Engineer: The target is a bacterial ASCH domain-containing protein, possibly just one domain of it. Where does our 84-residue minibinder sit?

Target sequence: MKAITIWQPWGSAIAIEAKGYETRGWATSYRGPIAIHAAKRPYMNIIKALPADTQRLLQQLLNYEGEALPTGAVICTAELVNVWHIVYNPGTDIDKAKHIPIGAESLSKDKHAPDFHDYIVPTAQEIALGDWTPGRYAWELKNIKLLPEPIPAKGQQGLWNWEPPEEVLA

Starting binder: QRPVTEEEYAALLAELNAEIARLQAKYGLRDPDDDGDGDDDGDDFHEYLRRERDPEVREAYRQFLREREEAMREFYRKLEEARQ

Backbone model:
């Protein structure tokens, strides 16, 4: 199974479905099952550097002050269903916008589909929980399956191969 | 308004990415979204923990986030100008 290593708190935000897009500086043609590996790296200083509203949101969602987030382990599986190229929203008058307009375009290019996509605008929550800088990519994750217990594993860079126990494959 | 060409967009995007890289160097920051090797168990890991607890490192990250947002606003402004 393919796996990706994600710093906390972002890995746990995915596991509870608060974050549906993982933002990266690189794209992939891979689609299918993907394991979400929470990095071993400590996360508290990451959280404490965020805006106060985001810290309150993460405490409400994750209770990270009451219970330590899992680290150095695979915490859930998902389905990588699409990868989006982060662009701007061209229909927005940026001088009048209250927020910076951010949008993404699908890398799926089935030009024969009558619903050939073109565009999403992330929610304020997705923007708070990721890096939506134009030129980056948003990896769309669906069908989250939280593991009964985190499975210890050493993280690797990029999209790596993880050998799950048999019950994860079922 | 006219469509921005692929060349015009690529040039503006390259400027934004160069500015983000400059800000990362200015504040001594790594890109936290792309570090897949966070399972470091050596002396560098303990030094990393010490730096993460330093209030000056935390403040530098807050400043980086603010200046990154300013860089993104400038990118959008230039992109809209290119369309006029």

Analyst: It covers a site made largely of loops. Its acidic loop lies by the target's basic Lys40 and Arg136, while its three helices meet target residues including Pro42, Ala49, Tyr88 and Pro134. All structures and binding effects here come from computation, not measurement.

Engineer: Each round is compared with the best design so far, the parent sequence. What about F45G+M72I?

Analyst: The binder's Phe45, in helix 2, rests on target Pro42, and Met72, in helix 3, lies against target Ile100 and Thr133. The pair is disfavored by the calculation, and no reliable pose emerges. Glycine removes the ring and can loosen a helix, while isoleucine branches close to the backbone, so either could be responsible.

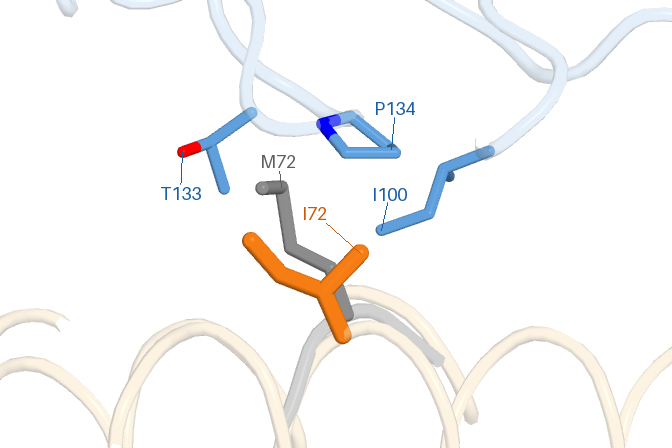
M72I is overlaid on the parent pose, with the old side chain gray, the new one orange, and target Ile100, Thr133 and Pro134 blue. Each close-up shows one of several predicted models, with close polar atoms joined by dashes; the discussion ignores those that don't recur across predictions.

Engineer: How does D39R+L65M fare?

Analyst: Asp39, in the binder's loop, leans on target Lys40 and hydrogen-bonds to its backbone. Leu65, in helix 3, grazes target Ala49. The calculation disfavors this variant and cannot place it with confidence. Arginine may be repelled by the lysine, though its effect isn't isolated.

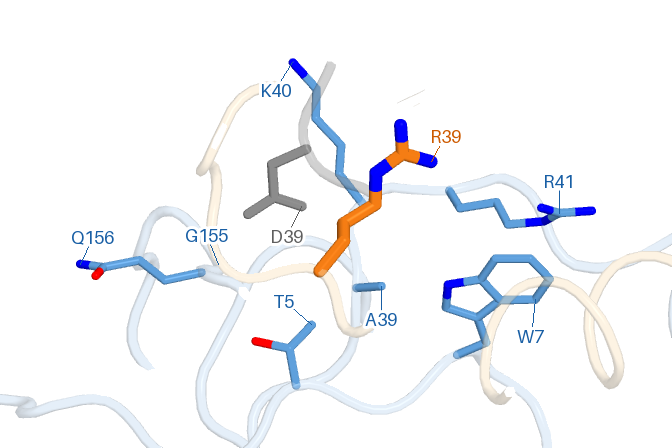
D39R is overlaid on the parent pose near target Trp7, Lys40 and Arg41.

Engineer: And L13R+E80K?

Analyst: Leu13, in helix 1, covers target Pro134 and Gly135, and Glu80, in helix 3, meets target Ile94. These mutations are disfavored, leaving the pose uncertain. A charge on that nonpolar patch is a plausible cost, but the charge reversal at binder position 80 could contribute.

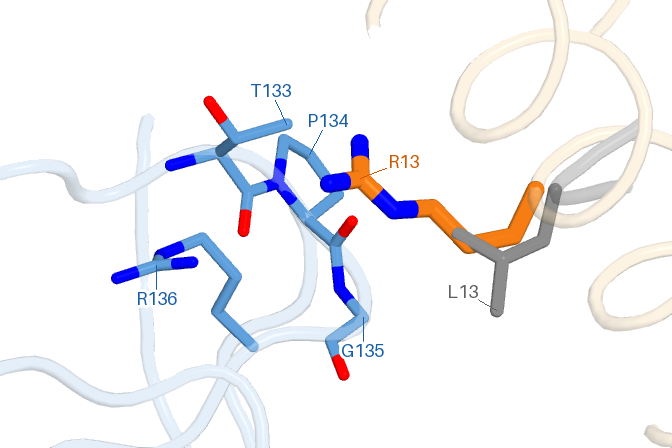
L13R is overlaid on the parent pose beside target Pro134, Gly135 and Arg136.

Engineer: What does D31T do alone?

Analyst: The binder's Asp31 forms a salt bridge from the loop to target Arg136. Threonine is disfavored and yields no dependable pose. A neutral side chain cannot keep that charge pairing, which probably explains the result.

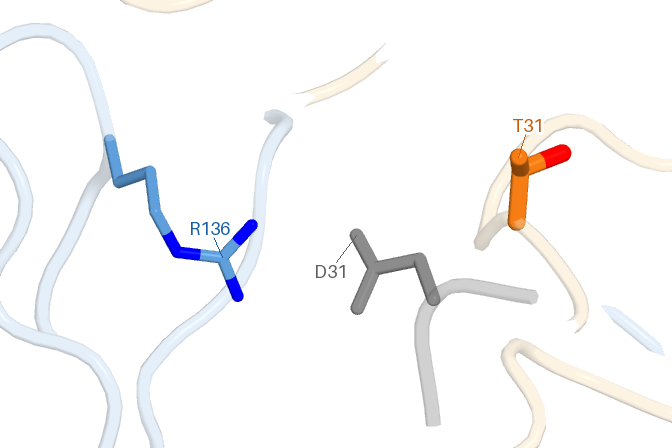
D31T is overlaid on the parent pose next to target Arg136.

Engineer: What happens with N17D+D33E?

Analyst: Asn17, in helix 1, brushes target Pro134. The binder's Asp33 pairs with target Arg136, bonds through its backbone to target Arg24, and sits near the like-charged target Asp131. The calculation disfavors the change, with no clear placement. Glutamate's extra length may fit poorly between those charges, or the new acid in helix 1 may interfere.

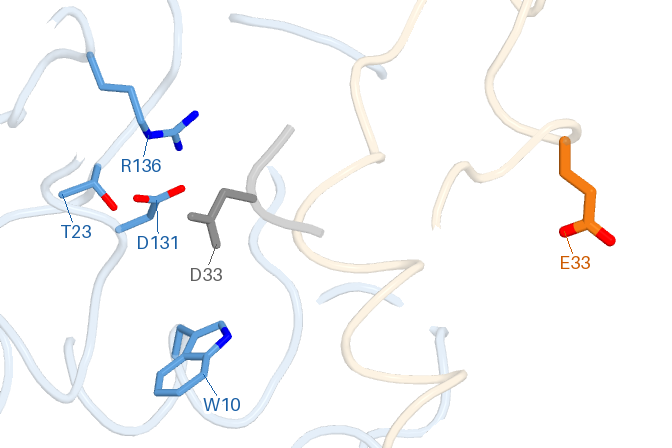
D33E is overlaid on the parent pose among target Thr23, Asp131 and Arg136.

Engineer: What about Y9S?

Analyst: Tyr9, in helix 1, only skims target Ile86, Val87 and Pro134. Serine is disfavored, and the pose is unresolved. Such light contacts don't explain the loss, though the ring might support the binder's own fold.

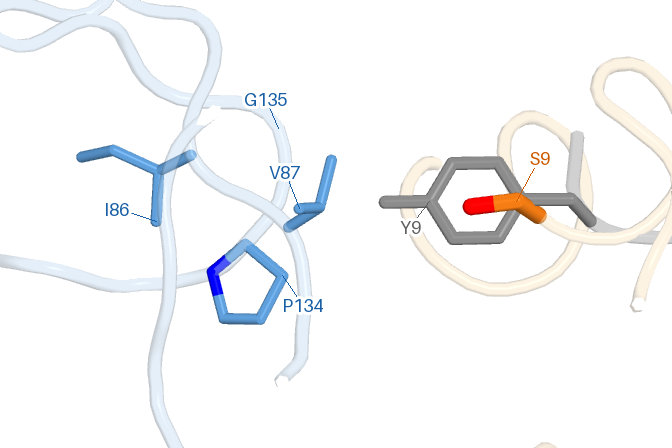
Y9S is overlaid on the parent pose near target Ile86, Val87 and Pro134.

Engineer: And M72K?

Analyst: The binder's Met72 still lies against target Ile100 and Thr133. Lysine is disfavored by the calculation, without a trustworthy pose. Together with the earlier isoleucine variant, this suggests a spot suited to a flexible, uncharged side chain.

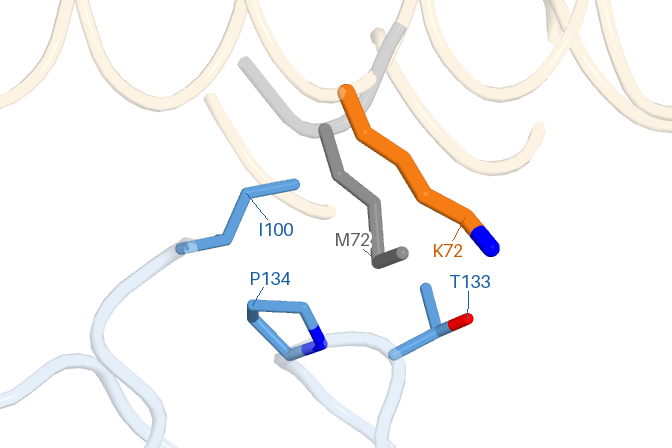
M72K is overlaid on the parent pose by target Ile100, Thr133 and Pro134.

Engineer: How about R58L+Y76R, both in helix 3?

Analyst: The binder's Arg58 hydrogen-bonds to target Asn45 and lies along target Lys48 and Ala49. Its Tyr76 nestles among target Tyr88, Ile94, Ile100, Pro101, Ile102 and Pro134, bonding to the Pro101 backbone. The calculation favors the pair, which becomes the parent sequence.

Leu58 keeps the same neighbors without the hydrogen bond, and Arg76 keeps only target Tyr88. Binder Glu80 leaves target Ile94, but binder Tyr9 gains a bond to the target's Tyr88 backbone, and binder Asp33 and Asp34 gain contacts with target Arg24 and Gln157, respectively. The binder may settle differently overall, and neither mutation can take sole credit.

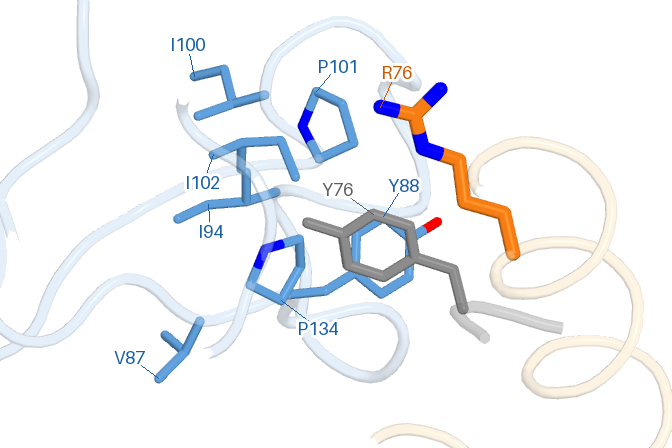
Y76R is shown with target Tyr88, Ile94, Ile100, Pro101 and Pro134.

Engineer: What comes of D34I+R83K?

Analyst: The backbone of binder Asp34 bonds to target Gln157. Arg83, in helix 3, touches target Pro90 and bonds to its backbone. This variant is strongly disfavored and has no reliable pose. A branched, nonpolar isoleucine may distort the loop, or the shorter lysine may miss its partner.

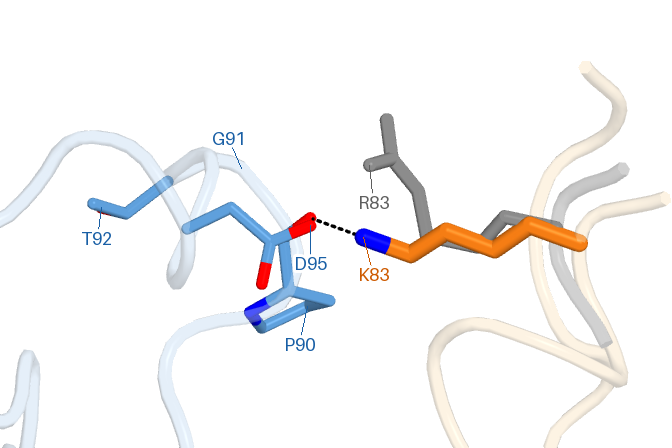
R83K is shown with target Pro90, Gly91, Thr92 and Asp95.

Engineer: And L79Y?

Analyst: Leu79, in helix 3, rests against target Tyr88. The calculation strongly favors tyrosine, so it joins the parent sequence. The ring spans target Tyr88 and Pro90, and aromatic packing on both probably steadies the interface. In the binder's loop, Arg30 now meets target Trp7, while Asp33 and Asp37 gain backbone bonds to target Trp26 and Gly155, respectively. Binder Arg83 loses its bond to Pro90, so that bond looks dispensable.

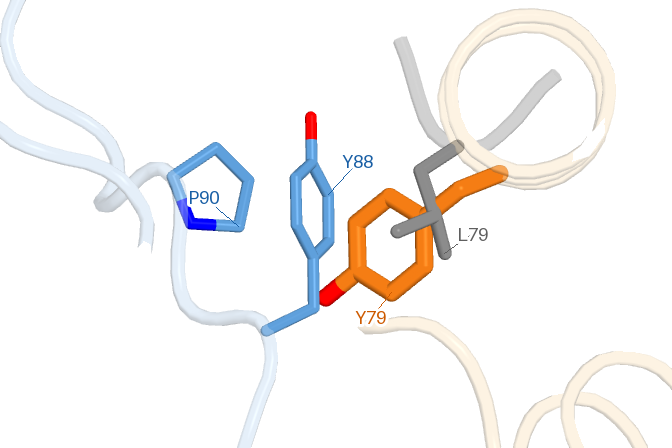
L79Y is shown with target Tyr88 and Pro90.

Engineer: What about D37Y+E80Y?

Analyst: The binder's Asp37 fits against target Ala39, Lys40 and Gly155, bonding to the backbones of the latter two. Its Glu80 now pairs with target Lys96. The combination is disfavored. Tyr80 reaches target Ile94, but Tyr37 merely grazes target Arg41, and the loop loses its bond to target Trp26 and a salt bridge to Arg41. The bulky ring may unseat the loop, although the lost Lys96 pairing could matter too.

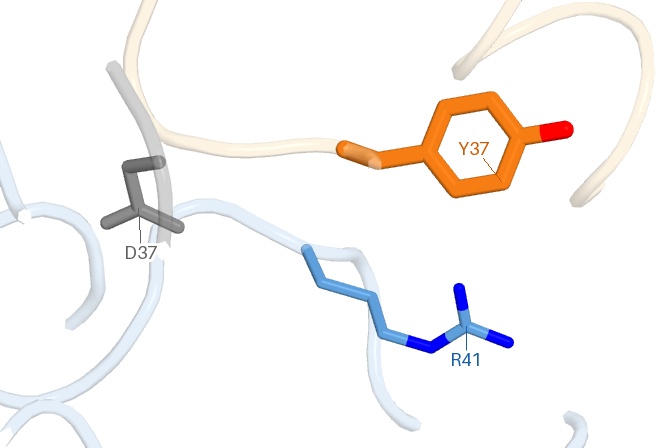
D37Y is shown near target Arg41, with the parent binder overlaid on the new pose.

Engineer: How does N17K+R68H do?

Analyst: The binder's Asn17 has only a glancing contact with target Pro134, while Arg68, in helix 3, forms a salt bridge with target Asp131. Favored by the calculation, both mutations enter the parent sequence. His68 hydrogen-bonds to target Thr133, and Lys17 has no lasting target contact. A compact polar ring may suit this spot better than a long arginine, though lysine could help by stabilizing helix 1.

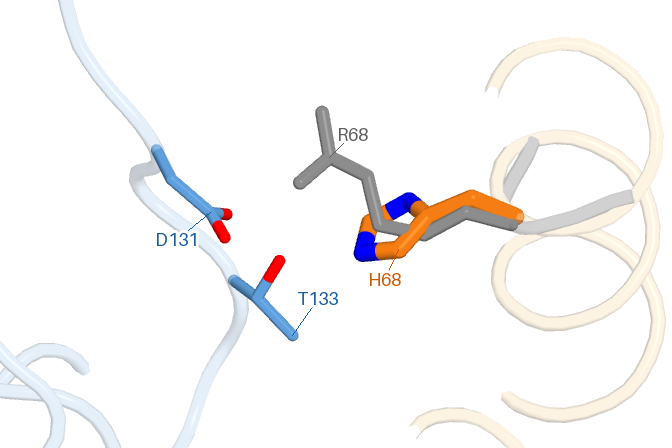
R68H is shown with target Asp131 and Thr133.

Engineer: What does Y9W do?

Analyst: The binder's Tyr9 now lies on target Tyr88 and bonds to its backbone. Tryptophan is heavily disfavored, and no convincing pose remains. It is larger and lacks the hydroxyl, so being aromatic is apparently not enough.

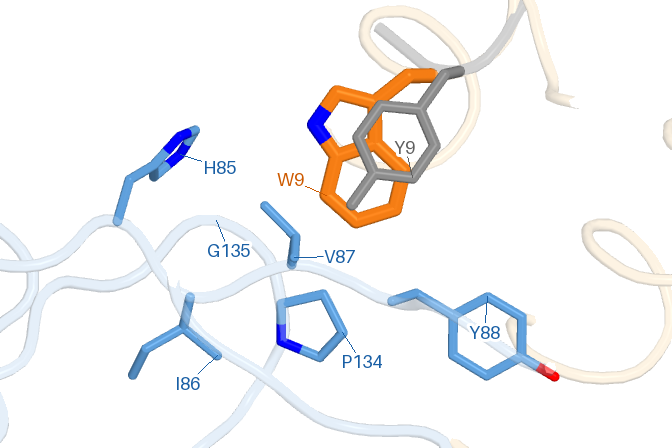
Y9W is overlaid on the parent pose near target Val87, Tyr88 and Pro134.

Engineer: And D37Q?

Analyst: The binder's Asp37 still sits against target Ala39, Lys40 and Gly155, bonded to the Lys40 backbone. The calculation disfavors glutamine. It only brushes target Gln157, and the loop loses bonds to target Trp26, Gly155 and Gln157, although binder Asp40 picks up target Lys40 and Lys154. As with tyrosine, the inference is that a short acid holds this loop in place better.

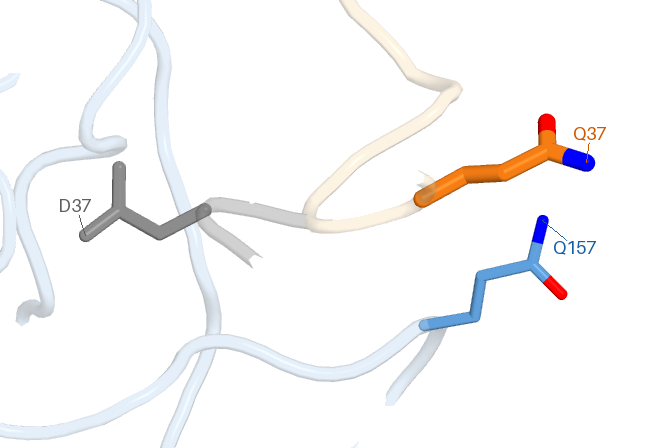
D37Q is shown near target Gln157, with the parent binder overlaid on the new pose.

Engineer: What happens with D34E+L49F?

Analyst: The binder's Asp34 has its backbone bond to target Gln157, and Leu49, in helix 2, covers target Pro42. The calculation is about indifferent, so the parent sequence stays. Glu34 and Phe49 preserve those contacts. A backbone bond can plausibly survive a swap between acids more easily than the earlier change to isoleucine.

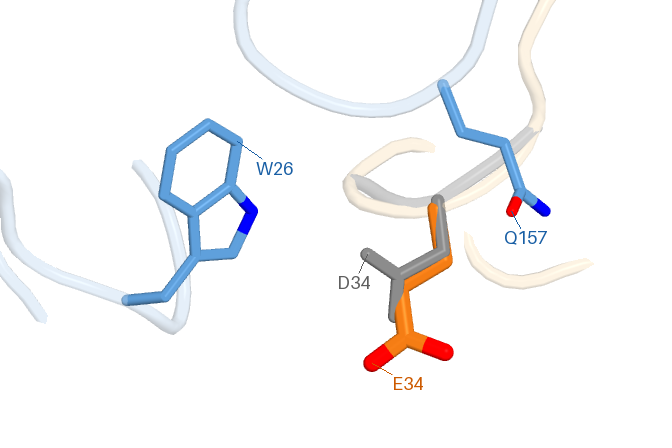
D34E is shown with target Trp26 and Gln157.

Engineer: How about Y9F+L58R?

Analyst: The binder's Tyr9 both touches and hydrogen-bonds to target Tyr88, and its Leu58 lies along target Asn45, Lys48 and Ala49. The calculation strongly disfavors the pair and gives no dependable placement. Phenylalanine lacks the hydroxyl for that bond, which fits the tryptophan result, but restoring arginine may also cost something.

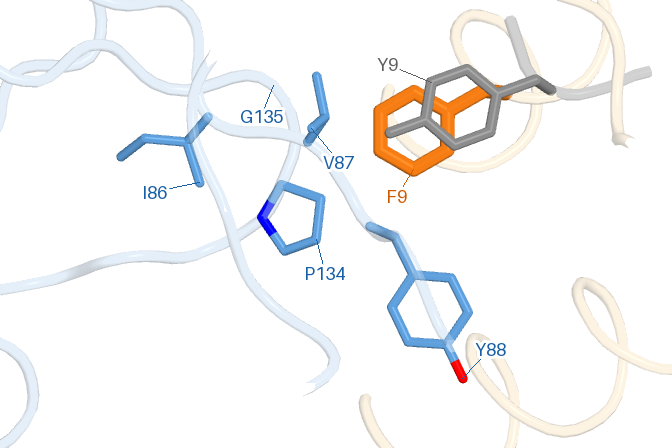
Y9F is overlaid on the parent pose beside target Val87, Tyr88 and Pro134.

Engineer: And Q1E+E80P?

Analyst: Gln1, at the binder's tip, hydrogen-bonds to target Asp93, and binder Glu80 now just skims target Tyr88 and Pro90. These mutations are disfavored by a wide margin, with the pose uncertain. Glutamate may repel that aspartate, and proline may disrupt helix 3 right beside binder Tyr79.

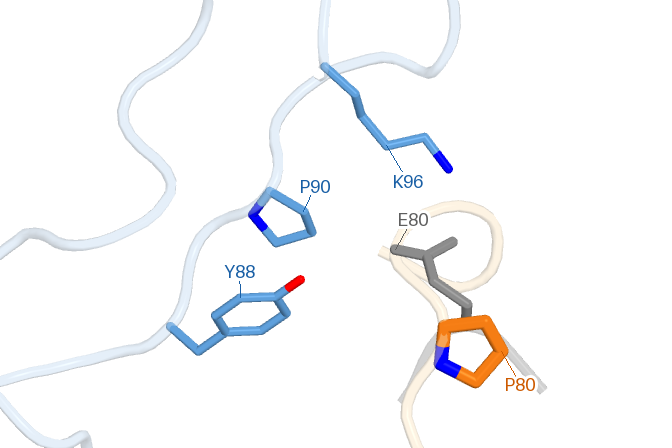
E80P is overlaid on the parent pose near target Tyr88, Pro90 and Lys96.

Engineer: What about F45M+V57M?

Analyst: The binder's Phe45 now rests on target Lys40, and Val57, in helix 3, hardly reaches target Asn45. The result is roughly neutral, and neither mutation is kept. Both methionines make similar contacts, though binder Tyr9 loses its packing on target Tyr88 and binder Gly38 its bond to target Gly155. Given the earlier glycine variant, binder position 45 may need nonpolar bulk more than a ring.

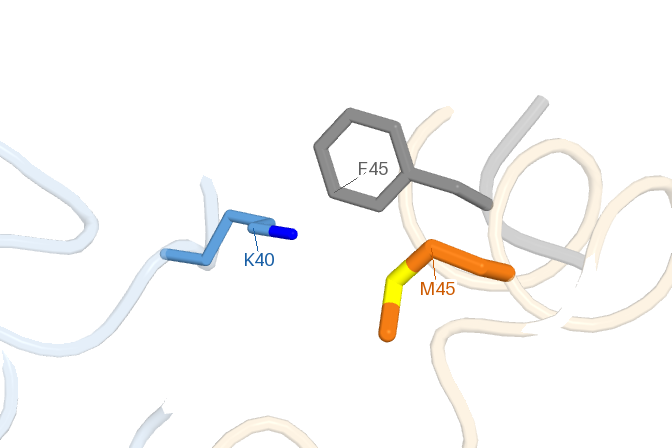
F45M is shown with target Lys40.

Engineer: Which design comes out best overall?

Analyst: The one carrying N17K+R58L+R68H+Y76R+L79Y. The calculation strongly favors it over the start, and its interface is predicted with confidence.

Final binder: QRPVTEEEYAALLAELKAEIARLQAKYGLRDPDDDGDGDDDGDDFHEYLRRERDPEVLEAYRQFLREHEEAMREFRRKYEEARQ

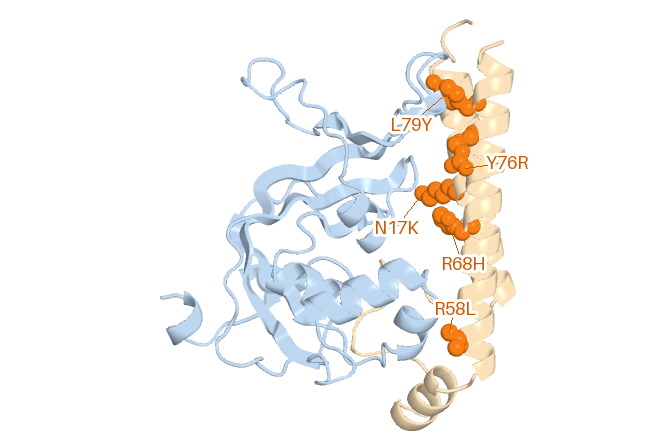
The whole final complex is shown with the target pale blue, the binder pale orange, and side chains that differ from the start as orange spheres.

Engineer: So what does this target want from a binder?

Analyst: The predictions favor tyrosines around target Tyr88: one at binder position 9 to bond to its backbone, and one at 79 to cover it and target Pro90. They also favor short acids in the binder's loop, with Asp33 at target Arg136, Asp35 at target Arg41 and Asp37 at the target's Lys40 backbone. Binder Asp31 is preferred over threonine in the starting design.

Along the helices, they favor nonpolar side chains at binder positions 13 and 72 against target Pro134, at 45 and 49 against target Lys40 and Pro42, and at 58 against target Ala49. Binder His68 supplies a hydrogen bond to target Thr133, though it, Leu58 and Arg76 are each favored only as part of a pair.

The predictions argue against replacing binder Tyr9 or Asp37, or putting lysine at 72. Less certainly, since these come from paired mutations, they discourage arginine at binder position 13 or 39, isoleucine at 34, and glycine or proline within the contacting helices.